# Nanobody changes against Ribonuclease H

Target, Ribonuclease H: MKPHQLFTDGGARGNPGPAGAGAILRAPDGTELEAISAYLGEMTNNQAEYRALLLGLQAAIDNDVRELEVCMDSELIVKQMKGEYKVKNPGMKELYQEAKVLVAKFDVINFTHIRREFNSDADLLVNQAIDAHI

Starting nanobody binder, numbered sequentially along the chain: QVQLQESGGGLVQAGGSLRLSCAASGRISSNLIFGWFRQAPGKEREFVAAVFWNSGYTYNADSVKGRFTISRDNAKNTVSLQMNSLKPEDTAVYYCAAQPLNTGESGDLDYWGQGTQVTVSS

Backbone model:
């Protein structure tokens, strides 16, 4: 059985600044199951990326997904979630720990870094969320 | 390392179909994502569709959902884009691109083809 795919992106206008989250959950055949566009308030880019990941992981759990591939354009967060980089910042460490709790609910989960160009639909959702609020 | 060459572009009437092909050569690792992108005159380049080489997973931009299908042929090292129900707004130069995955290196370069023109007449 092929896993579902989750594409997430988060960003802020300023660092910190007004931030948004984008997440797209796709079935194994590429069908979009859920798309999230959410305004996050003021935070850093990396905090926004983690918030987007949390929203996407929860959406996958809510859809009874057991096997998931997560694609993000933040290489830092992908490496942190893979255990290749330490998370020392207290604010990011809290978000990282929340993400690890959600990750534990999946039978199989992998994190893959993709370039921003390949993550354009999630990026659009981020910008739509910010633009709609400000 | 990886060379990409598109083919299959041309002129087609609205409602018609076209199949683009991207031949990949050079040092092709199995851990790549391939994509089709397009750029109309005066517009920014936009994502069209992608396929993960290893798993065969695909996904499309919303603008072409249900009309375009990306596929891969492992034996021929090709990626194709089947384009159905074409509209004048699909007129653009179409580019094949690839990104290495699991390199761990910052600054890894994307690979891009030279592009093939698709023109959809009304």
């Amino acid at each position: 059985m092929k896993p579902h795919q989750l594409f997430t992106d988060g960003g802020a206008r300023g660092n910190p600044g007004p931030a948004g989250a984008g997440a797209i959950l796709r079935a194994p055949d590429g069908t979009e199951l859920e798309a999230i566009s959410a305004y996050l308030g003021e935070m850093t880019n990396n905090q926004a990326e983690y918030r987007a990941l949390l929203l996407g992981l929860q959406a996958a759990i809510d859809n009874d997904v057991r096997e998931l591939e997560v694609c993000m354009d933040s290489e830092l967060i992908v490496k942190q979630m893979k255990g290749e980089y330490k998370v020392k910042n207290p604010g990011m460490k809290e978000l990282y720990q929340e993400a690890k709790v959600l990750v534990a609910k999946f039978d199989v989960i992998n994190f893959t870094h993709i370039r921003r160009e390949f993550n354009s639909d999630a990026d659009l959702l981020v910008n739509q969320a910010i633009d709609a609020h400000i | 390392q990886v060379q990409l060459q598109e083919s299959g572009g041309g002129l087609v009437q609205a409602g018609g179909s076209l199949r683009l092909s991207c031949a990949a050569s050079g040092r092709i690792s199995s851990n790549l994502i391939f994509g089709w992108f397009r750029q109309a005159p005066g517009k920014e380049r936009e994502f069209v569709a992608a396929v993960f080489w290893n798993s065969g997973y695909t996904y499309n931009a919303d603008s072409v959902k249900g009309r375009f299908t990306i596929s891969r042929d492992n034996a021929k090292n090709t990626v194709s884009l089947q384009m159905n129900s074409l509209k004048p707004e699909d007129t653009a130069v179409y580019y094949c691109a690839a990104q290495p995955l699991n390199t761990g290196e910052s600054g890894d370069l994307d690979y891009w083809g030279q592009g093939t023109q698709v023109t959809v007449s009304s």

All structures and binding effects described here are computed; none is measured.

## Mutant 1: P100D

Binder P100, in CDR3, has no stable target contact. How does P100D affect complex formation?

Prediction: Complex formation is favoured, and this mutant becomes the parent sequence, the design to beat. D100 makes no stable contact either, so contacts do not explain the gain. Removing proline may let the loop settle differently.

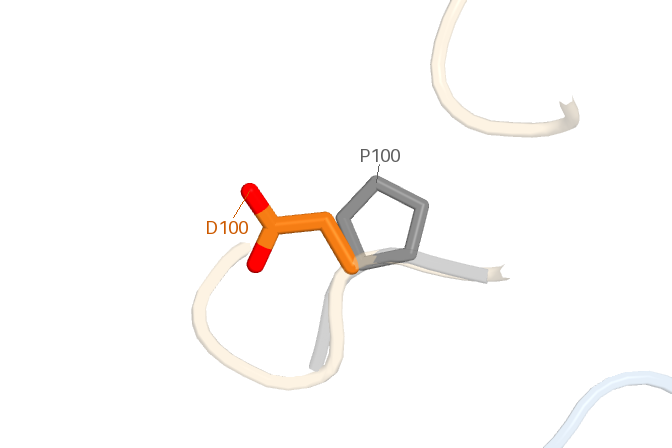
P100D, with the old side chain gray and the new one orange; target residues, blue in other close-ups, are too distant to draw. Throughout, dashed lines are the polar contacts of just the one model drawn; the description keeps to bonds found in a majority of the models.

## Mutant 2: Y59R

Binder Y59, in CDR2, rests against target F7 and R26 and hydrogen-bonds to the target's F118 backbone. Does Y59R hurt binding?

Prediction: Yes, severely. The model cannot place the binder reliably. Arginine probably fails to replace the ring's packing and brings positive charge near target R26.

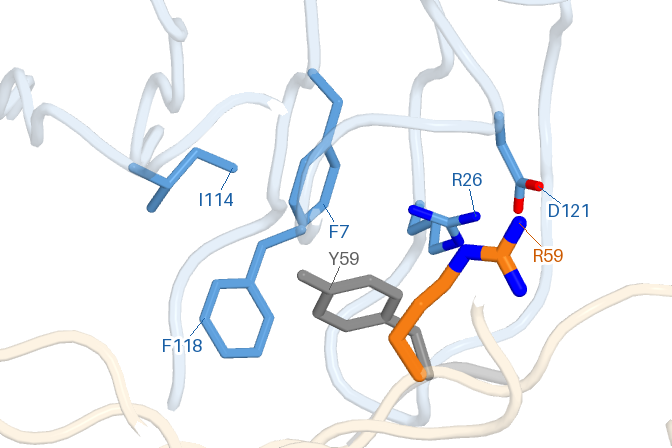
Y59R overlaid on the parent's pose, with target F7, R26 and F118.

## Mutant 3: A50Y/Y59Q

In CDR2, binder A50 lies against target F118, while Y59 contacts target F7, R26 and F118. Does the A50Y/Y59Q mutant lose affinity?

Prediction: Yes, much affinity is lost. Again no dependable complex emerges. Glutamine lacks the ring, and tyrosine at 50 may crowd target F118, but their effects cannot be separated.

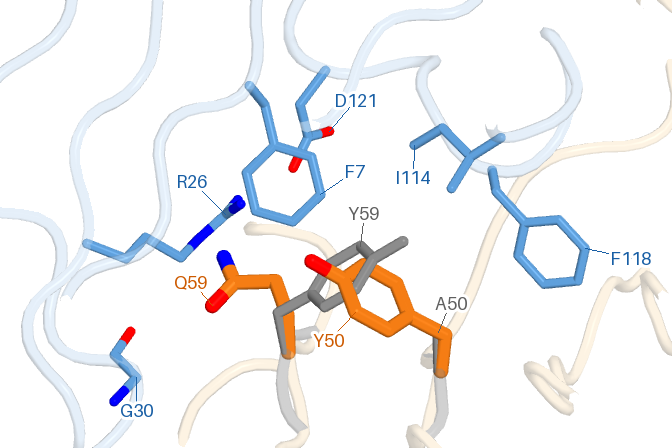
A50Y/Y59Q overlaid on the parent's pose, with target F7, R26 and F118.

## Mutant 4: S55G

Binder S55, in CDR2, makes a backbone hydrogen bond with target K2. What does S55G do to complex formation?

Prediction: Complex formation is disfavoured. G55 keeps the bond and binder F52 gains contact with target C71, so contacts do not account for the loss. Glycine may make the loop too flexible.

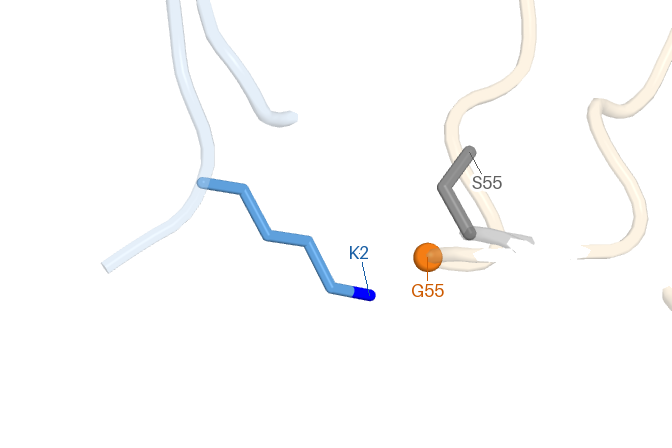
S55G beside target K2.

## Mutant 5: Y57G/G104D

Binder Y57, in CDR2, lies against target K2, P3 and Q5 and hydrogen-bonds to the P3 backbone. Binder G104, in CDR3, grazes target E75 and K79. Does Y57G/G104D hurt binding?

Prediction: No, binding is essentially unchanged, and the parent sequence stays. G57 makes only faint contact, and D104 sits near the like-charged target E75. New backbone hydrogen bonds from binder G56 and T58 to target K2 and Q5 may compensate, although binder S55 loses its own.

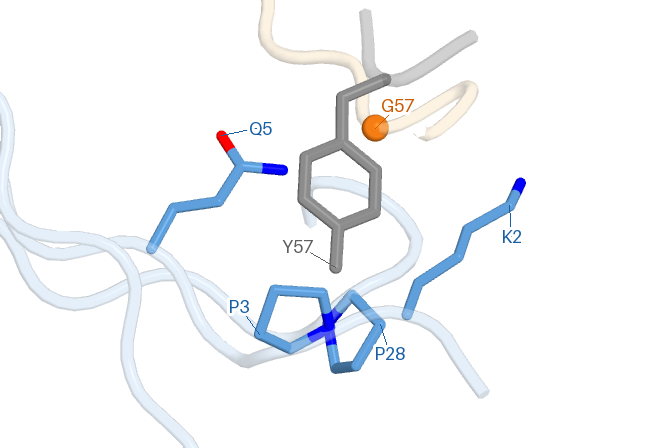
Y57G with target K2, P3, Q5 and P28.

## Mutant 6: Y57V

Valine now replaces binder Y57, the residue against target K2, P3 and Q5. Does the Y57V mutant lose affinity?

Prediction: No, affinity is preserved, and the parent sequence stays. V57 still meets target K2 and Q5 but has no bond to P3, suggesting that tyrosine's hydrogen bond adds little.

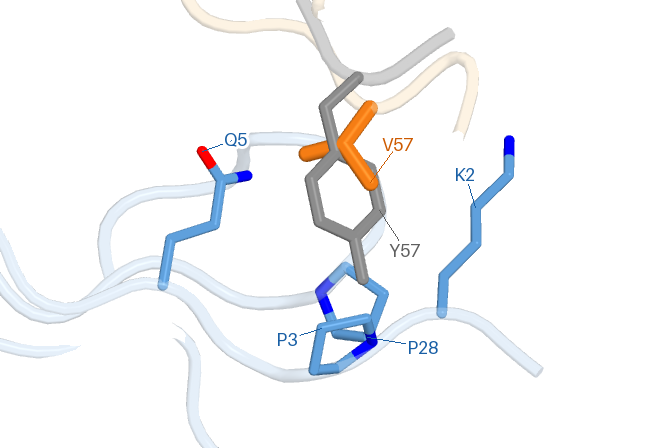
Y57V with target K2, P3, Q5 and P28.

## Mutant 7: L109F

Binder L109, in CDR3, lightly touches target R115. Predict the effect of L109F on complex formation.

Prediction: Complex formation is strongly disfavoured. No reliable binding arrangement is found. A rigid, larger ring may not fit beside the target's R115–F118 stretch.

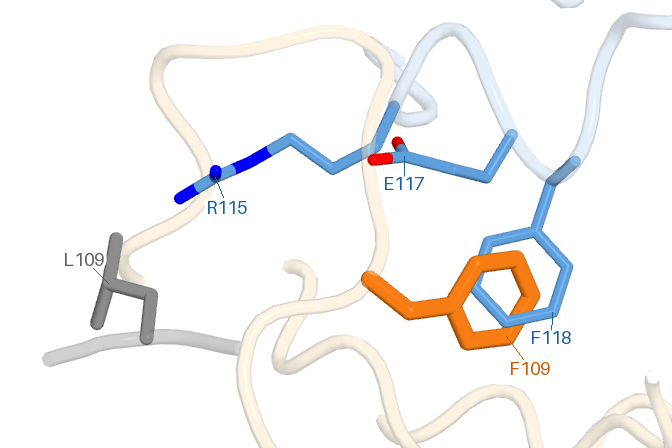
L109F overlaid on the parent's pose, with target R115, E117 and F118.

## Mutant 8: T103K/G104E

In CDR3, binder T103 has no lasting target contact, and G104 skims target E75 and K79. Does T103K/G104E hurt binding?

Prediction: No, it helps, and both changes enter the parent sequence. E104 forms a salt bridge with target K79, while K103 finds no steady partner. Binder E105 gains a hydrogen bond to target H113 and a backbone one to target E75, despite their like charges. Better anchoring of the loop probably helps, though neither change is tested alone.

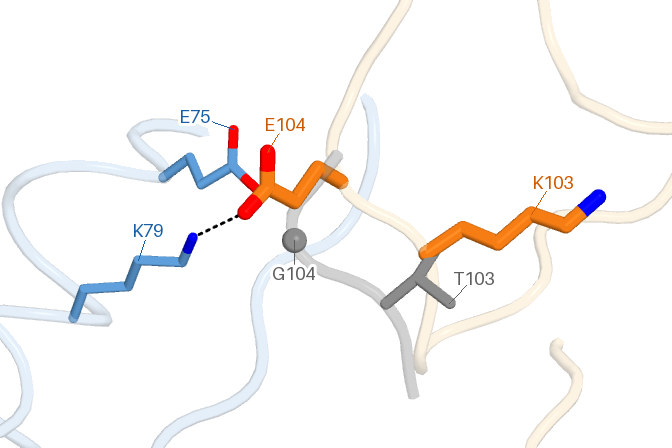
T103K/G104E with target E75 and K79.

## Mutant 9: T58N/G107W

Binder T58, in CDR2, brushes target Q5, D29 and G30; binder G107, in CDR3, has no stable contact. Does the T58N/G107W mutant lose affinity?

Prediction: Yes, affinity is lost. N58 and W107 only graze target G30 and E117, respectively. Binder E105 loses its hold on target H113 and R115, and binder E104 nears the like-charged target E75. Tryptophan may distort CDR3, but either change could be responsible.

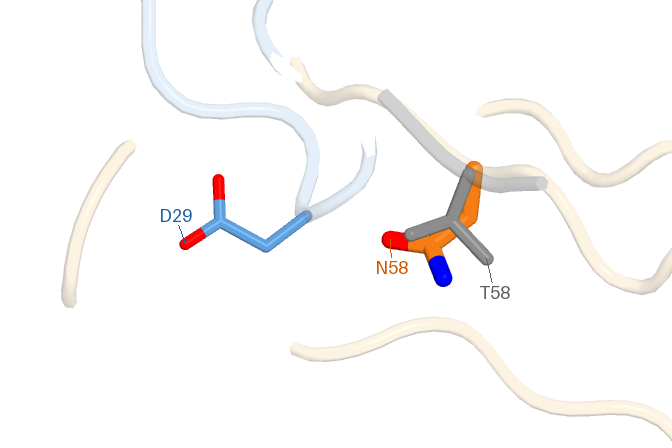
T58N beside target D29.

## Mutant 10: L101H

Binder L101, in CDR3, rests on T112 in a target strand. How does L101H affect complex formation?

Prediction: Complex formation is strongly disfavoured. H101 still contacts target T112, but binder E104 loses its salt bridge to target K79, and binder E105 its hydrogen bonds to target E75 and H113. Leucine's nonpolar shape may position the rest of the loop.

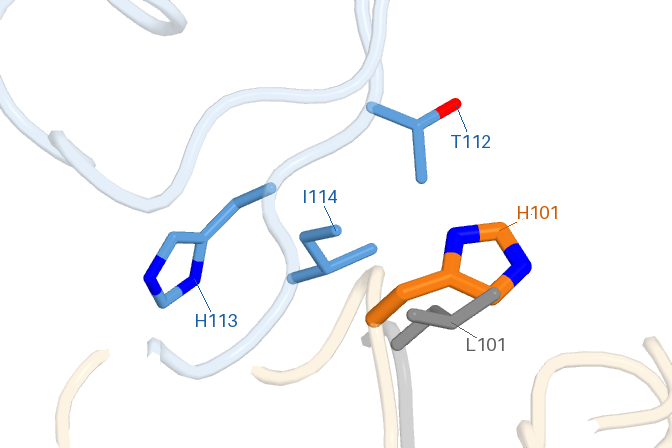
L101H with target T112, H113 and I114.

## Mutant 11: A97L/D108S

In CDR3, binder A97 lightly touches target F118, and D108 lightly touches target R115. Does A97L/D108S hurt binding?

Prediction: Yes, severely. The binder's placement becomes uncertain. Leucine may overfill the space near target F118, while serine removes a negative charge near target R115; neither effect is isolated.

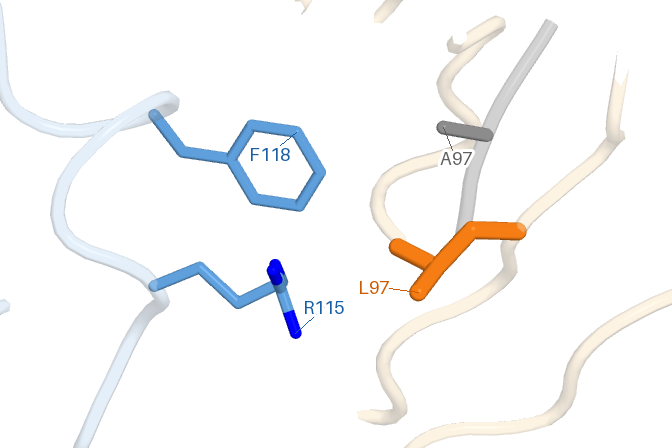
A97L with target R115 and F118.

## Mutant 12: F52N

Binder F52, in CDR2, skims target Q5, C71 and I114. Does the F52N mutant lose affinity?

Prediction: Yes, affinity falls sharply. The model settles on no trustworthy complex. Despite its light contacts, the ring may fill space or support CDR2 in a way that small, polar asparagine cannot.

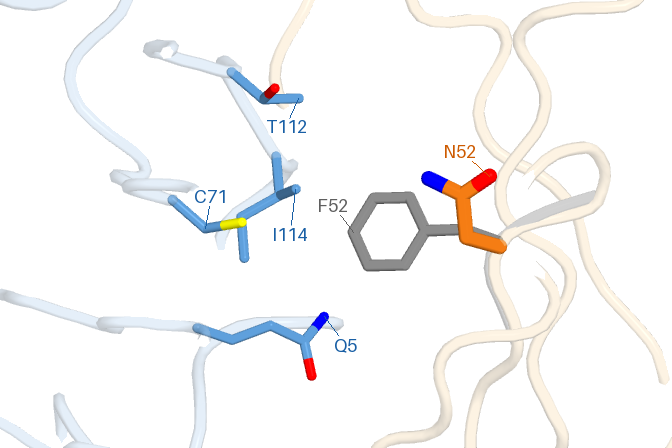
F52N overlaid on the parent's pose, with target Q5, C71, T112 and I114.

## Mutant 13: Y57F

Binder Y57 lies against target K2, P3 and Q5, and Y57F removes only its hydroxyl. What happens to complex formation?

Prediction: Complex formation is strongly favoured, and Y57F joins the parent sequence. F57 contacts target Q5, F7, R26, P28 and G30. Without the hydroxyl, the ring can apparently settle into a broader patch, which glycine and valine are too small to fill.

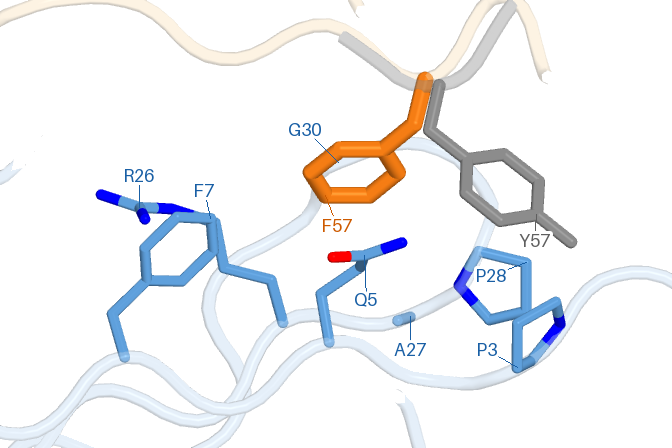
Y57F with target Q5, F7, R26, P28 and G30.

## Mutant 14: F34Y

Binder F34, in CDR1, just reaches target F118. Does F34Y hurt binding?

Prediction: No, binding is essentially unchanged, and the parent sequence stays. Y34 makes the same faint contact. Binder F47 loses contact with target F118, while binder F52 meets target C71 and binder D110 forms a salt bridge with target R115; these shifts may cancel.

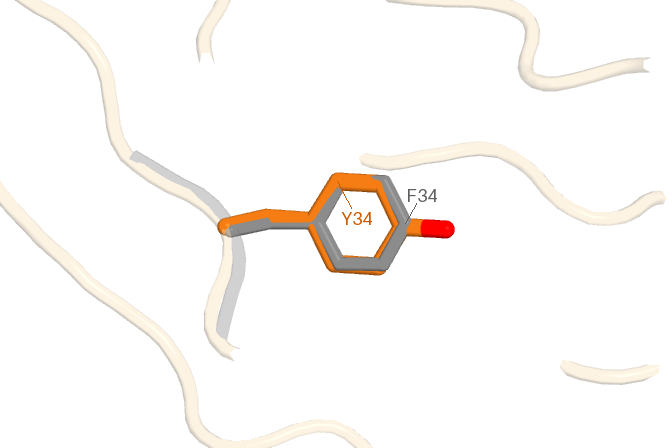
F34Y, with no target residue near enough to draw.

## Mutant 15: L101E

Glutamate replaces binder L101, which sits against target T112. Does the L101E mutant lose affinity?

Prediction: Yes, much affinity is lost. E101 only brushes target T112 and H113. Binder E104 and E105 lose their bonds to target K79 and E75, and binder F52 shifts from target I114 to C71. New bonds from binder K103 and D110 to target R115 do not compensate. As with histidine, a polar replacement seems to unseat CDR3.

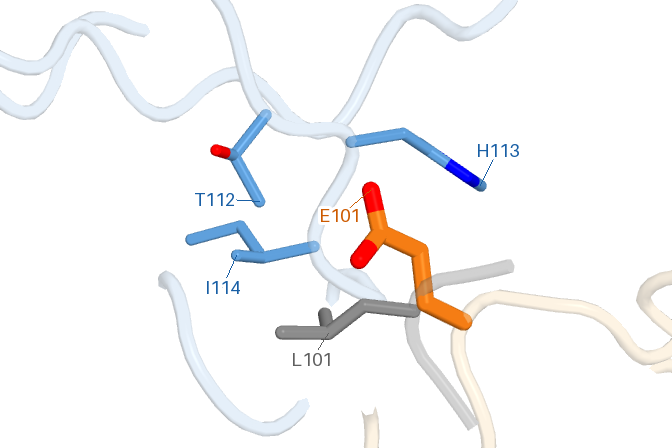
L101E with target T112, H113 and I114.

## Mutant 16: F52L/L101R

In the current parent sequence, binder F52 rests on target I114, and binder L101 on target T112. Predict the effect of F52L/L101R on complex formation.

Prediction: Complex formation is strongly disfavoured. L52 merely grazes target E69. R101 contacts and hydrogen-bonds to target T112, yet binder E105 loses its backbone bond to target E75, as with the other replacements at 101. Both changes may contribute.

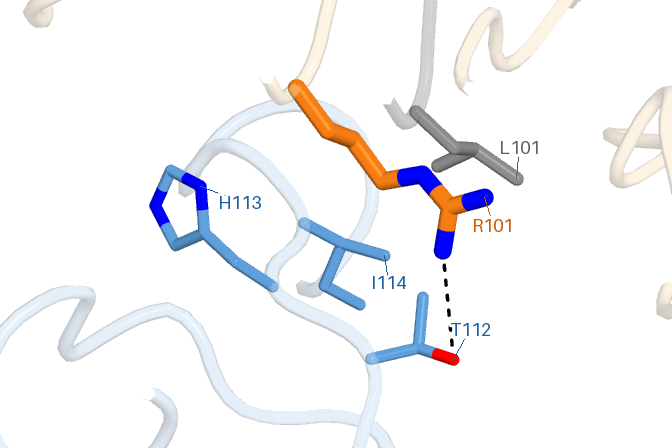
L101R with target T112, H113 and I114.

## What this target wants

The best design carries Y57F/P100D/T103K/G104E. It is predicted to bind far better than the starting nanobody, through a confidently modelled interface.

Final sequence: QVQLQESGGGLVQAGGSLRLSCAASGRISSNLIFGWFRQAPGKEREFVAAVFWNSGFTYNADSVKGRFTISRDNAKNTVSLQMNSLKPEDTAVYYCAAQDLNKEESGDLDYWGQGTQVTVSS

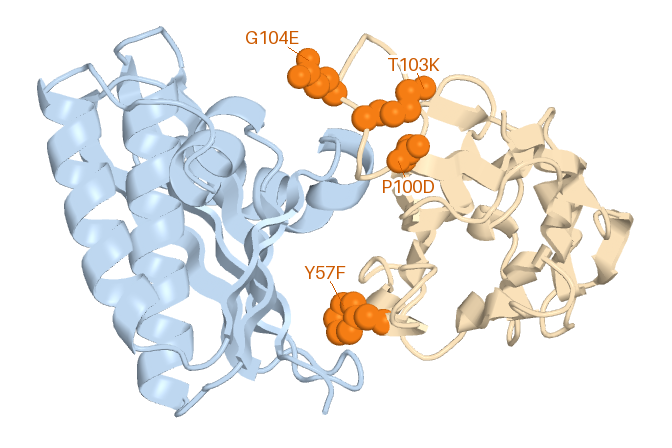
The final complex, with the target pale blue, the binder pale orange and side chains that differ from the start as orange spheres.

The predictions favour a largely hydrophobic cradle for target F118, formed by binder I33, F37, F47, A50 and L109. Beside it, they favour aromatic CDR2 residues: F52 against target I114, F57 across the target's F7/R26/P28 patch, and Y59, which combines ring packing with a hydrogen bond to the target's F118 backbone.

In CDR3, they favour leucine at 101 against target T112, and aspartate over proline at 100. Polar contacts anchor the modelled loop: binder Q99 bonds to the backbone of target H113 and R115, while binder E104 and E105 pair with target K79 and R115.

The predictions argue against polar or charged replacements for binder F52, Y59 and L101, glycine at 55, and a ring at 109. Extra bulk at binder 50, 97 and 107 also looks risky, although each is tested only alongside another change.